Sequence changes in a minibinder for a Leptospirillum copper-binding protein

The target was a copper-binding protein from Leptospirillum.

Target sequence: MAGVLGMVLSGTLALADDMGGGMGDMNGMSNMSSGMGSSSSSPAVGHGKGVVKSLDTKAGTVTITHGPIKEFGWKGMTMAFSVKHRSFLSSLKKGEQVQFDVIQDNNGPVITKIEERP

Starting binder sequence: SEEEAKEKIINAAKEAIKEGSEEAFMKVMNKIKQLFPIPPPPYYTALFKYKKLKAEGKLSKKTIKELLEKLLEDFKDYFASSQ

Here is the predicted structure of the unmutated complex.
Amino acid sequence: MAGVLGMVLSGTLALADDMGGGMGDMNGMSNMSSGMGSSSSSPAVGHGKGVVKSLDTKAGTVTITHGPIKEFGWKGMTMAFSVKHRSFLSSLKKGEQVQFDVIQDNNGPVITKIEERP
Amino acid sequence: SEEEAKEKIINAAKEAIKEGSEEAFMKVMNKIKQLFPIPPPPYYTALFKYKKLKAEGKLSKKTIKELLEKLLEDFKDYFASSQ
């Protein structure tokens, strides 16, 4: 357990601890904790919902009329997304209601998970 | 700020429309990526349409200007709700 002391000891460094806050509020300490966005290295995963407008199996894309994707700060729009695995396209149909996870890649947004909504 | 980034992109797109070149289009797209860590949807709409036009051999001064005009319009409409 010692290795995780940080989460508690916060620990430890002594500071947990004196002023103000009694510290305990969180061990997220001054780490900024907040992820005000800046979990510097993890790519954000967006969560979207929408209706499949079209599929392009040759390009490996699906066009979806989707609602807001809050993690990206996006409002709803109709746009094309690449899919991480082309097999996703074979389980989808035009007009289907779907929910999906999407990440930002250097070549644009890529759907990493998609499934039909009941 | 997002408003400042929006205005810079709008102005860059207006200038690129005057030139109408593939290079001018790519400069605007690169500027959007510089100013928005996660580019907004109008960026990707324009990017995919550009790639389709290029693959079909349909890039011309006219089609590039139309693409830039659509990008500018979509950018303005997308961010208008922030007013």
């Amino acid at each position: 357990m010692a290795g995780v002391l940080g989460m508690v000891l916060s620990g430890t460094l002594a500071l947990a601890d004196d002023m103000g806050g009694g510290m305990g509020d969180m061990n997220g300490m001054s780490n900024m904790s907040s992820g005000m966005g800046s979990s510097s290295s993890s790519p954000a995963v967006g969560h979207g919902k929408g209706v499949v407008k079209s599929l392009d199996t040759k390009a490996g894309t699906v066009t979806i009329t989707h609602g807001p994707i809050k993690e990206f700060g996006w409002k709803g729009m109709t746009m094309a997304f690449s899919v991480k695995h082309r097999s996703f396209l074979s389980s989808l149909k035009k007009g289907e209601q779907v929910q999906f996870d999407v990440i930002q890649d250097n070549n644009g947004p890529v759907i990493t998970k998609i499934e039909e909504r009941p | 700020s997002e408003e400042e980034a929006k205005e810079k992109i709008i102005n860059a797109a207006k200038e690129a429309i005057k030139e109408g070149s593939e290079e001018a289009f790519m400069k605007v797209m690169n500027k959007i990526k510089q100013l928005f860590p996660i580019p907004p949807p109008p960026y990707y709409t324009a990017l995919f349409k550009y790639k389709k036009l290029k693959a079909e051999g349909k890039l011309s001064k006219k089609t590039i200007k139309e693409l830039l005009e659509k990008l500018l319009e979509d950018f303005k409409d997308y961010f208008a709700s922030s007013q």

All structures and binding effects described here were predicted by computation, and none was measured experimentally.

Trial 1 applied p.Lys33Arg + p.Ile38Ala + p.Phe48Tyr + p.Tyr78Phe to the binder and ranked lower than the starting design. The changes trimmed a loop side chain and altered residues in helices 2, 3 and 4. Neither sequence could be placed reliably on the target, so contacts offered no explanation, and the starting sequence remained the working design.

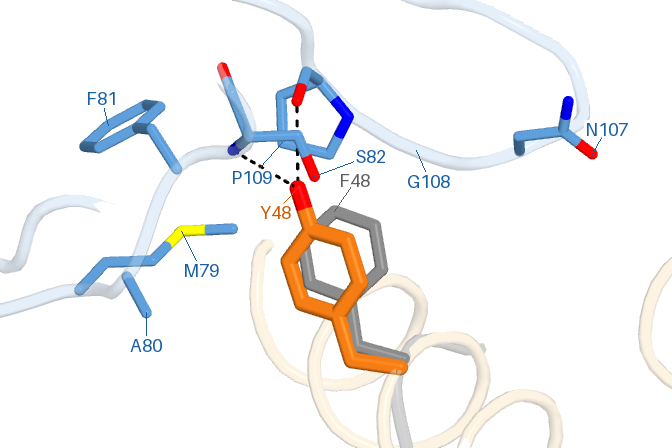
Binder change p.Phe48Tyr near target Met79, Ala80 and Pro109, with the old binder overlaid on the new pose, the old side chain gray, the new one orange and target residues blue. Here and below, any dashes link polar atoms that lie close in one sampled model; the discussion ignores those that don't recur across predictions.

Trial 2, p.Tyr44Met + p.Lys54Arg, was disfavored by the calculation. In helix 3, a flexible thioether replaced an aromatic ring and a positive charge was conserved, but the binding mode stayed uncertain.

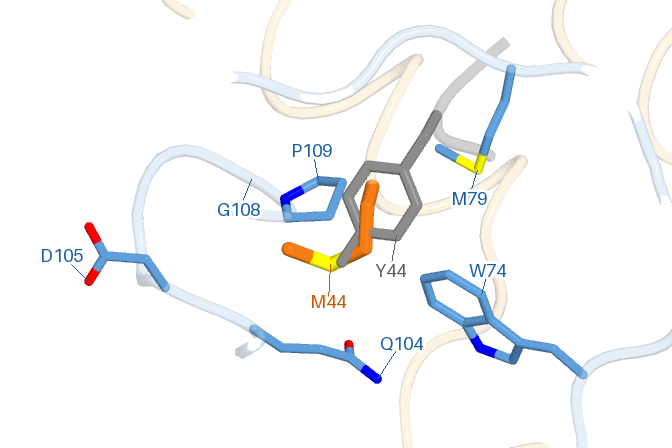
Binder change p.Tyr44Met with target Trp74, Met79, Gln104 and Pro109.

In trial 3, p.Pro39Ala + p.Tyr44Val ranked lower. Alanine lifted proline's constraint on the loop before helix 3, and valine is smaller than tyrosine and poorly suited to helices. Without a dependable model of the complex, neither effect could be tied to the result.

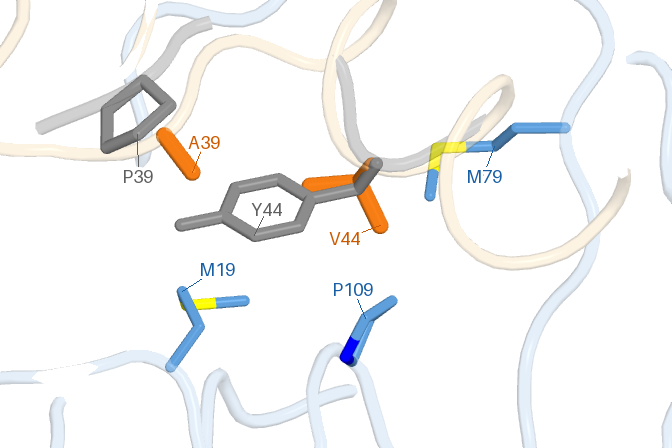
Binder changes p.Tyr44Val and p.Pro39Ala with target Met19, Met79 and Pro109, the old binder overlaid on the new pose.

The calculation disfavored trial 4, p.Pro40Thr + p.Phe79Asn. The pair removed a neighboring loop proline and put a polar amide in place of a hydrophobic ring in helix 4. The interface was still undefined.

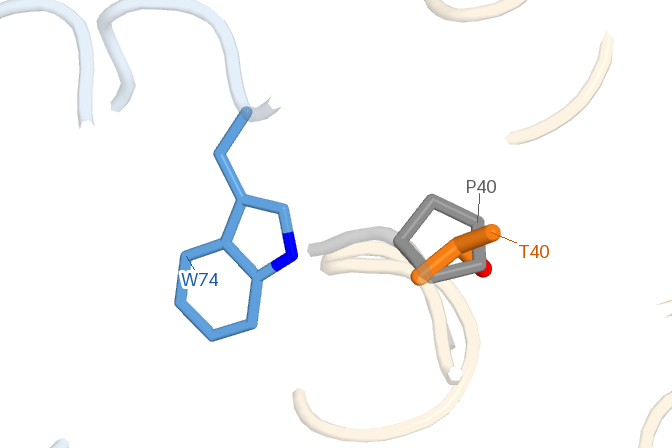
Binder change p.Pro40Thr beside target Trp74.

Trial 5 combined p.Lys33Arg + p.Ile38Leu + p.Pro41Leu + p.Phe48Tyr and ranked lower. The changes were conservative except for leucine replacing proline at the start of helix 3, and no trustworthy placement emerged.

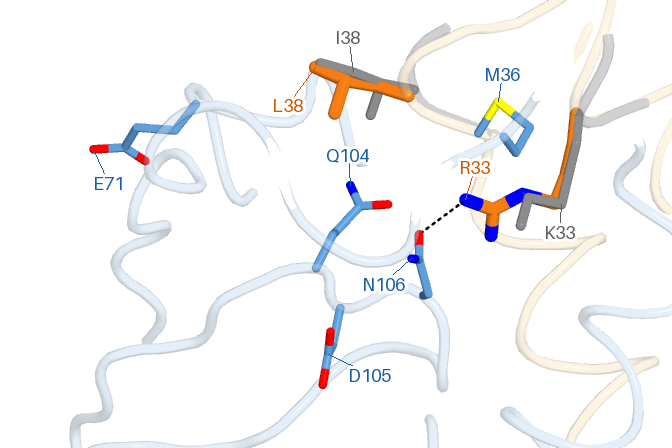
Binder changes p.Ile38Leu and p.Lys33Arg with target Met36, Glu71 and Gln104, the old binder overlaid on the new pose.

With p.Lys33Leu + p.Tyr78Gln, trial 6 fell below the working design in rank. Helix 2 lost a charge and helix 4 an aromatic ring, but the position on the target was too uncertain to suggest a cause.

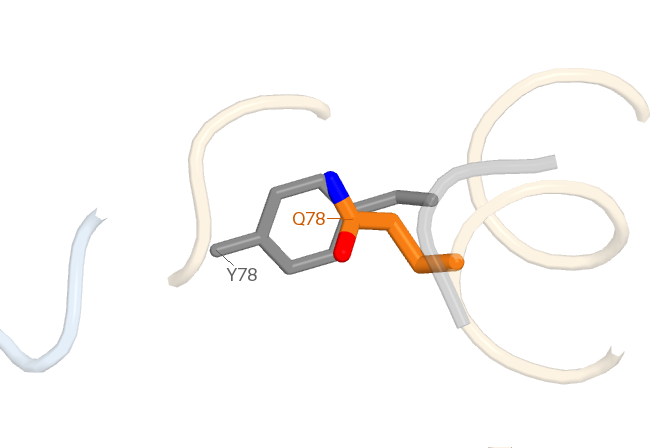
Binder change p.Tyr78Gln, with the old binder overlaid on the new pose and no target residue close enough to draw.

Trial 7, p.Tyr44Thr + p.Phe48Ile + p.Ser81Gln + p.Ser82Ala, was disfavored. It exchanged aromatic residues in helix 3 for smaller, branched ones and altered the C-terminal tail. Its contacts could not be assigned either, and the starting sequence was retained.

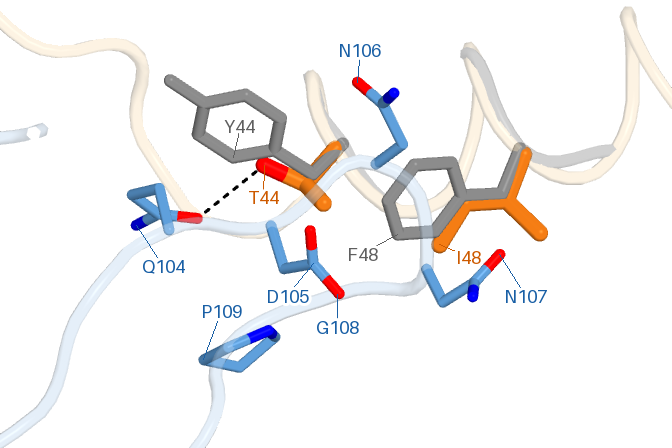
Binder changes p.Tyr44Thr and p.Phe48Ile with target Gln104 through Pro109, the old binder overlaid on the new pose.

In trial 8, p.Lys54Arg + p.Leu71Met ranked higher and became the working design. The binder could now be placed on the target, yet neither Arg54 in helix 3 nor Met71 in helix 4 made a persistent contact with it. Any benefit was probably indirect, perhaps through the packing of the binder's own helices. Arg54 had also appeared in trial 2 with a different partner, so it did not guarantee a gain.

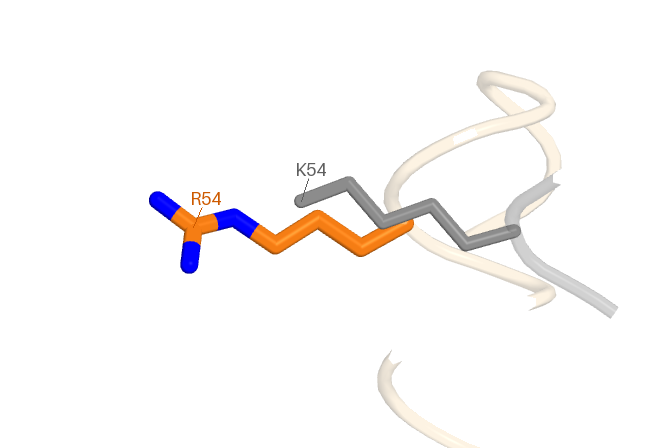
Binder change p.Lys54Arg, with no target residue close enough to draw.

Trial 9, p.Pro39Leu + p.Lys51Asn, ranked far lower. In the working design, binder Pro39 formed a backbone hydrogen bond to target Trp74, while binder Lys51 in helix 3 grazed target Asn107. The variant no longer had a well-defined placement. Proline may have held the loop in shape for that bond, although the shorter, uncharged residue at position 51 could equally have been responsible.

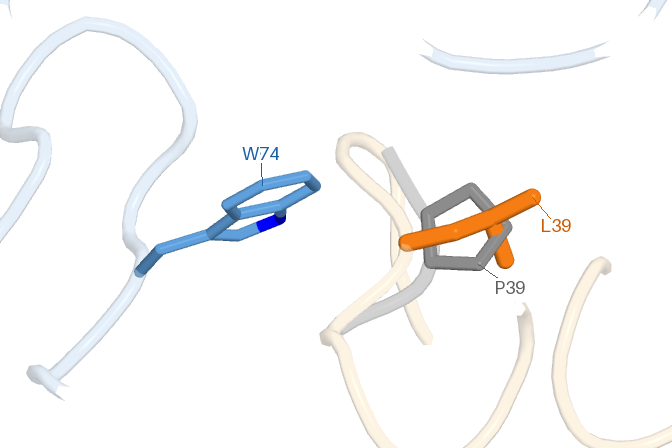
Binder change p.Pro39Leu beside target Trp74, the variant overlaid on the earlier design's pose.

The calculation strongly favored trial 10, p.Lys33Arg + p.Thr45Val, and both changes were carried forward. In helix 3, binder Thr45 had only brushed target Met79, whereas Val45 rested against it. Valine keeps threonine's branched shape but has a methyl in place of the hydroxyl, which plausibly suited this nonpolar strand residue. Binder Arg33 also reached target Met29, where lysine had made no lasting contact. The binder shifted as well, and the gain could not be divided between the changes.

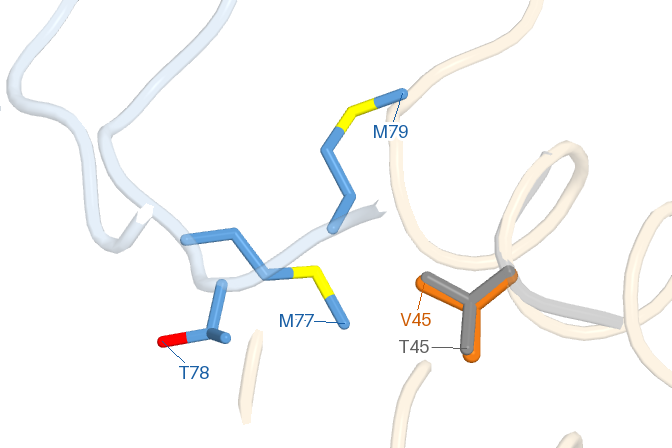
Binder change p.Thr45Val with target Met77, Thr78 and Met79, the old binder overlaid on the new pose.

Trial 11, p.Pro41Ala + p.Tyr44Met, ranked higher and was adopted. Binder Pro41 had lain against target Trp74, Met77 and Met79, and of these alanine kept only Trp74. Binder Tyr44 had contacted target Trp74, Met79, Gly108 and Pro109 and hydrogen-bonded to Gln104. Met44 gave up Met79 and the hydrogen bond, fitting among Trp74, Gln104, Gly108 and Pro109.

As the binder moved, its Ile38 left target Trp74 and Gln104, while its Pro39, Phe48 and Lys51 settled against target Gln104, Pro109 and Asn107, respectively. A smaller residue and a more pliable one may together have let helix 3 seat better. Met44 had been part of the lower-ranked trial 2, so its value probably depended on the surrounding sequence.

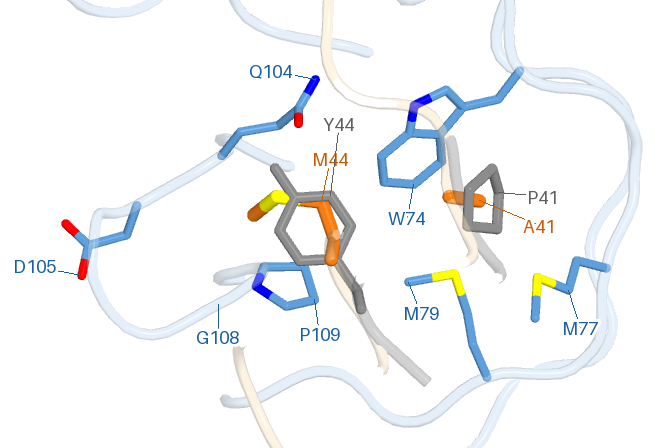
Binder changes p.Tyr44Met and p.Pro41Ala with target Trp74, Met77, Met79, Gln104 and Pro109.

Trial 12, p.Arg33Met + p.Ala41Pro + p.Met44Tyr + p.Met71Ile, was strongly disfavored. Binder Pro41 and Tyr44 recovered their former contacts, including the hydrogen bond to target Gln104, and binder Ile38 returned to target Trp74 and Gln104. In the shift, however, binder Pro39, Val45 and Phe48 parted from target Gln104, Met77 and Thr61, respectively. Restoring local contacts thus appeared to cost others along the interface. Binder positions 33 and 71 had no stable target contact before or after, but may have added to the drop through the fold.

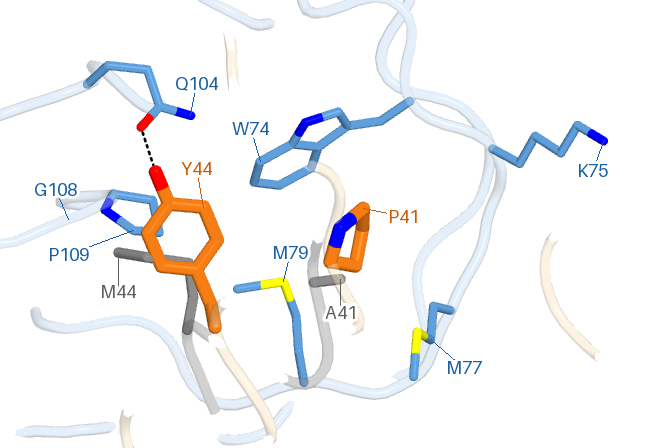
Binder changes p.Met44Tyr and p.Ala41Pro with target Trp74, Met77, Met79, Gln104 and Pro109.

In trial 13, p.Asn11Glu + p.Lys51Asn ranked far below the working design. Binder position 11, in helix 1, engaged the target in neither form, and Asn51 lay against target Asn107 as lysine had. Binder Leu47 gained target Asn106, but binder Val45 lost target Met77 and binder Ser81 lost its backbone hydrogen bond to target Lys75. The shorter side chain at position 51 may have drawn the helix toward the asparagine loop at the expense of contacts elsewhere.

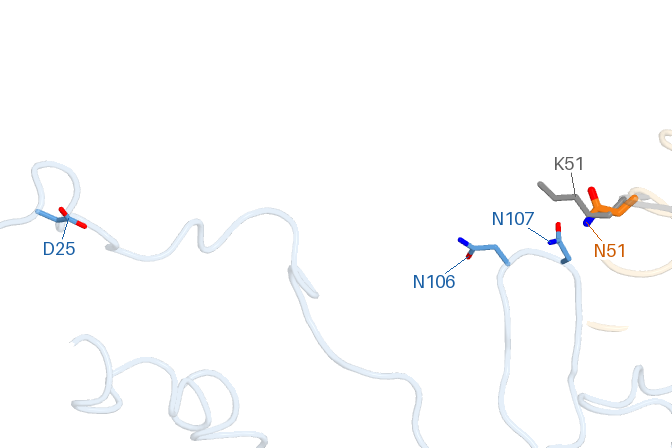
Binder change p.Lys51Asn with target Asp25, Asn106 and Asn107.

Trial 14 paired p.Glu23Gly + p.Lys51Asn and also ranked far lower. Binder position 23, in helix 2, stayed out of the interface. Here Asn51 kept the contact with target Asn107 and added hydrogen bonds to the backbone of Asn106 and Asn107. Binder Leu47 gained target Asn106 and Gly108, while binder Val45 again lost target Met77. Asn51 had now accompanied large drops with three different partners, suggesting that lysine's length or charge mattered more than added hydrogen bonds, though the change was never tested alone.

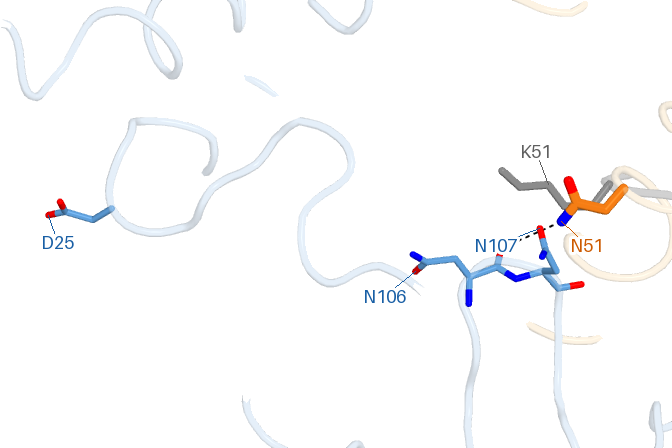
Binder change p.Lys51Asn with target Asp25, Asn106 and Asn107.

The calculation strongly disfavored trial 15, p.Arg33Leu + p.Ala41Val + p.Leu47Phe + p.Asp74Ser. Binder Ala41, Leu47 and Asp74 had touched target Trp74, Asn107 and Met77, respectively, whereas binder Arg33 had no consistent partner. The variant could not be positioned reliably. Added bulk at positions 41 and 47 may have crowded the target's loops, but no single change could be blamed.

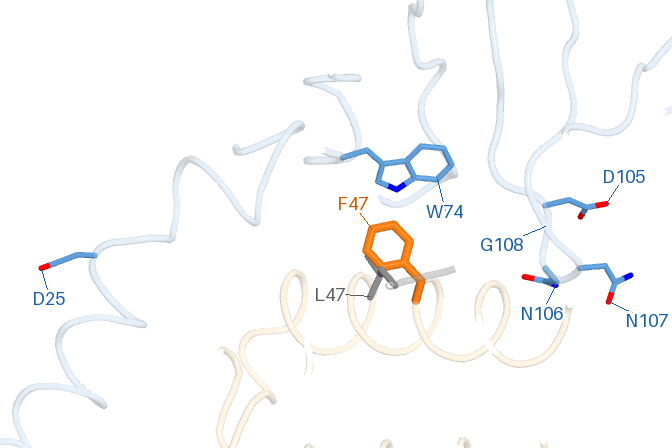
Binder change p.Leu47Phe with target Asp25, Trp74 and Asp105 through Gly108.

Trial 16, p.Phe48Trp + p.Phe79Leu, ranked much lower. Binder Phe48 had nestled among target Thr61, Ala80 and Pro109, while binder Phe79 made only glancing contact with target Lys75. The binding mode became uncertain. The larger indole may not have fitted the site, or leucine may have supported helix 4 less well.

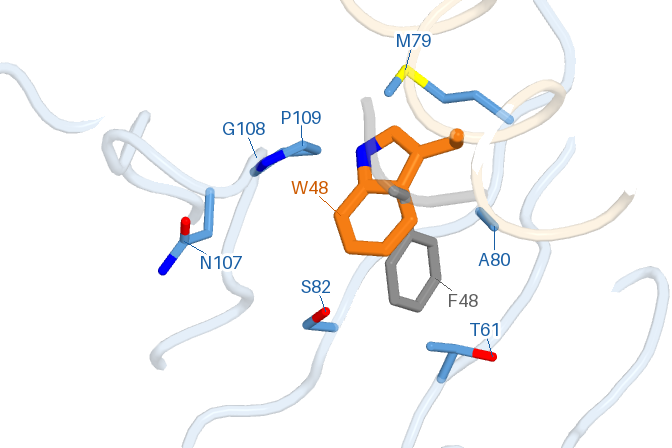
Binder change p.Phe48Trp with target Thr61, Met79, Ala80 and Pro109.

Trial 17, p.Phe48Val + p.Lys51Arg, was strongly disfavored. The contacts of binder Phe48, and that of binder Lys51 with target Asn107, gave way to an unresolved interface. Valine may have been too short to fill the ring's place, and arginine's broad head may have fitted poorly despite keeping the charge. Together with trial 16, this suggested a preference for phenylalanine's size, although both tests included another change.

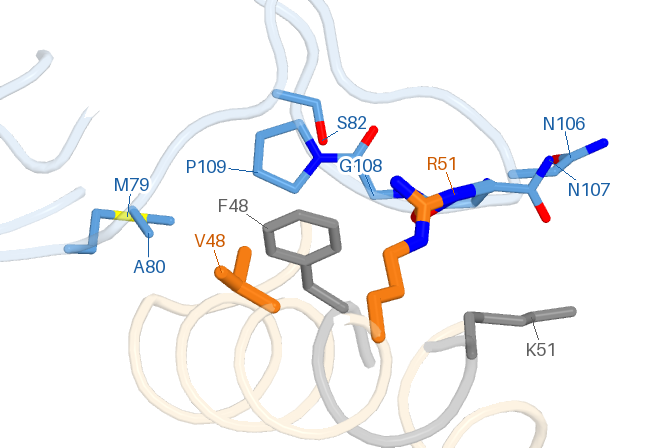
Binder changes p.Phe48Val and p.Lys51Arg with target Met79, Ala80, Asn107 and Pro109.

In trial 18, p.Asn30Lys + p.Ile38Val + p.Val45Leu + p.Leu47Met ranked far lower. Binder Ile38 had leaned on target Phe72, binder Val45 on target Met77 and Met79, and binder Leu47 on target Asn107, while binder Asn30 had no regular contact. The variant lacked a credible placement even though all the interface substitutions stayed hydrophobic, which suggested that shape mattered as well.

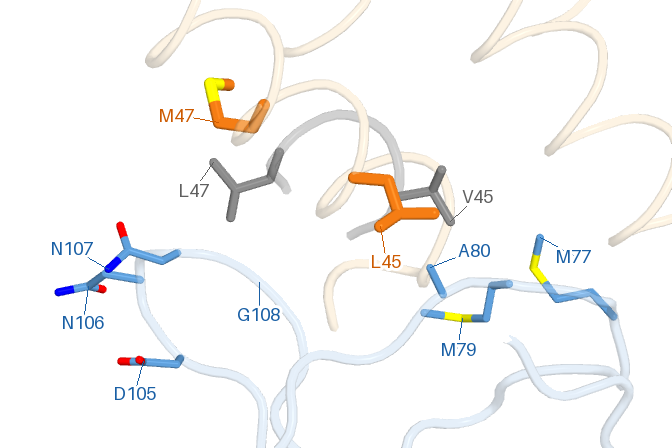
Binder changes p.Val45Leu and p.Leu47Met with target Met77, Met79, Asn106 and Asn107.

Trial 19, p.Ser21Thr + p.Glu23Gly + p.Ile32Val + p.Lys49Asp, was favored by the calculation and was retained. None of these binder positions, spread over a loop and helices 2 and 3, held a steady contact with the target before or after. The binder shifted so that its Leu47 gained target Asn106 and its Phe48 lost target Ala80 and Pro109, which did not readily explain the gain. Gly23 was evidently tolerated here, adding to the suspicion that Asn51 caused the drop in trial 14.

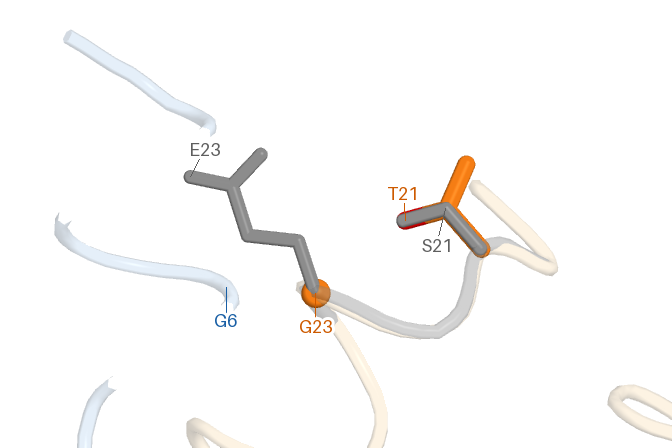
Binder changes p.Glu23Gly and p.Ser21Thr with target Gly6, the old binder overlaid on the new pose.

The design from trial 19 was the best overall. It carried the changes from trials 8, 10, 11 and 19, ranked far higher than the starting design and had a confidently predicted interface.

Final binder sequence: SEEEAKEKIINAAKEAIKEGTEGAFMKVMNKVRQLFPIPPAPYMVALFDYKKLRAEGKLSKKTIKELLEKMLEDFKDYFASSQ

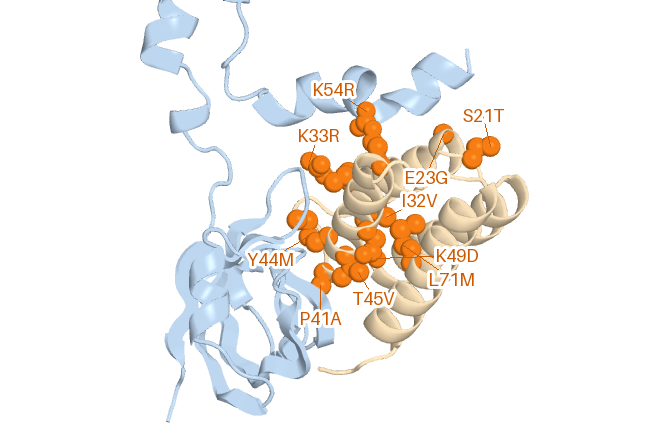
The final complex, with the target pale blue, the binder pale orange and side chains that differ from the start shown as orange spheres.

For this target, the predictions favored a largely nonpolar face on binder helix 3. It had small Ala41 against target Trp74, Pro42 against target Met77, and flexible Met44 among target Trp74, Gln104, Gly108 and Pro109. Compact, branched Val45 met target Met79, and aromatic Phe48 met target Thr61. Binder Leu47 lay along target Asn106 and Asn107, and long, positively charged Lys51 hydrogen-bonded to target Asn107. In the preceding binder loop, hydrophobic Ile38 touched target Phe72, and rigid Pro39 contacted target Gln104 and made a backbone hydrogen bond to target Trp74. Toward the C terminus, binder Asp74 rested on target Met77, while binder Tyr78 and Ser81 formed backbone-mediated hydrogen bonds with target Lys75.

Once this interface had formed, the predictions disfavored variants that replaced binder Pro39 or Lys51, enlarged Ala41 or Val45, restored Tyr44, or reshaped Ile38, Leu47 or Phe48. Because every trial combined changes, these preferences remained inferences. Overall, the calculation favored closely fitting side chains along helix 3, and an extra hydrogen bond did not by itself signal stronger predicted binding.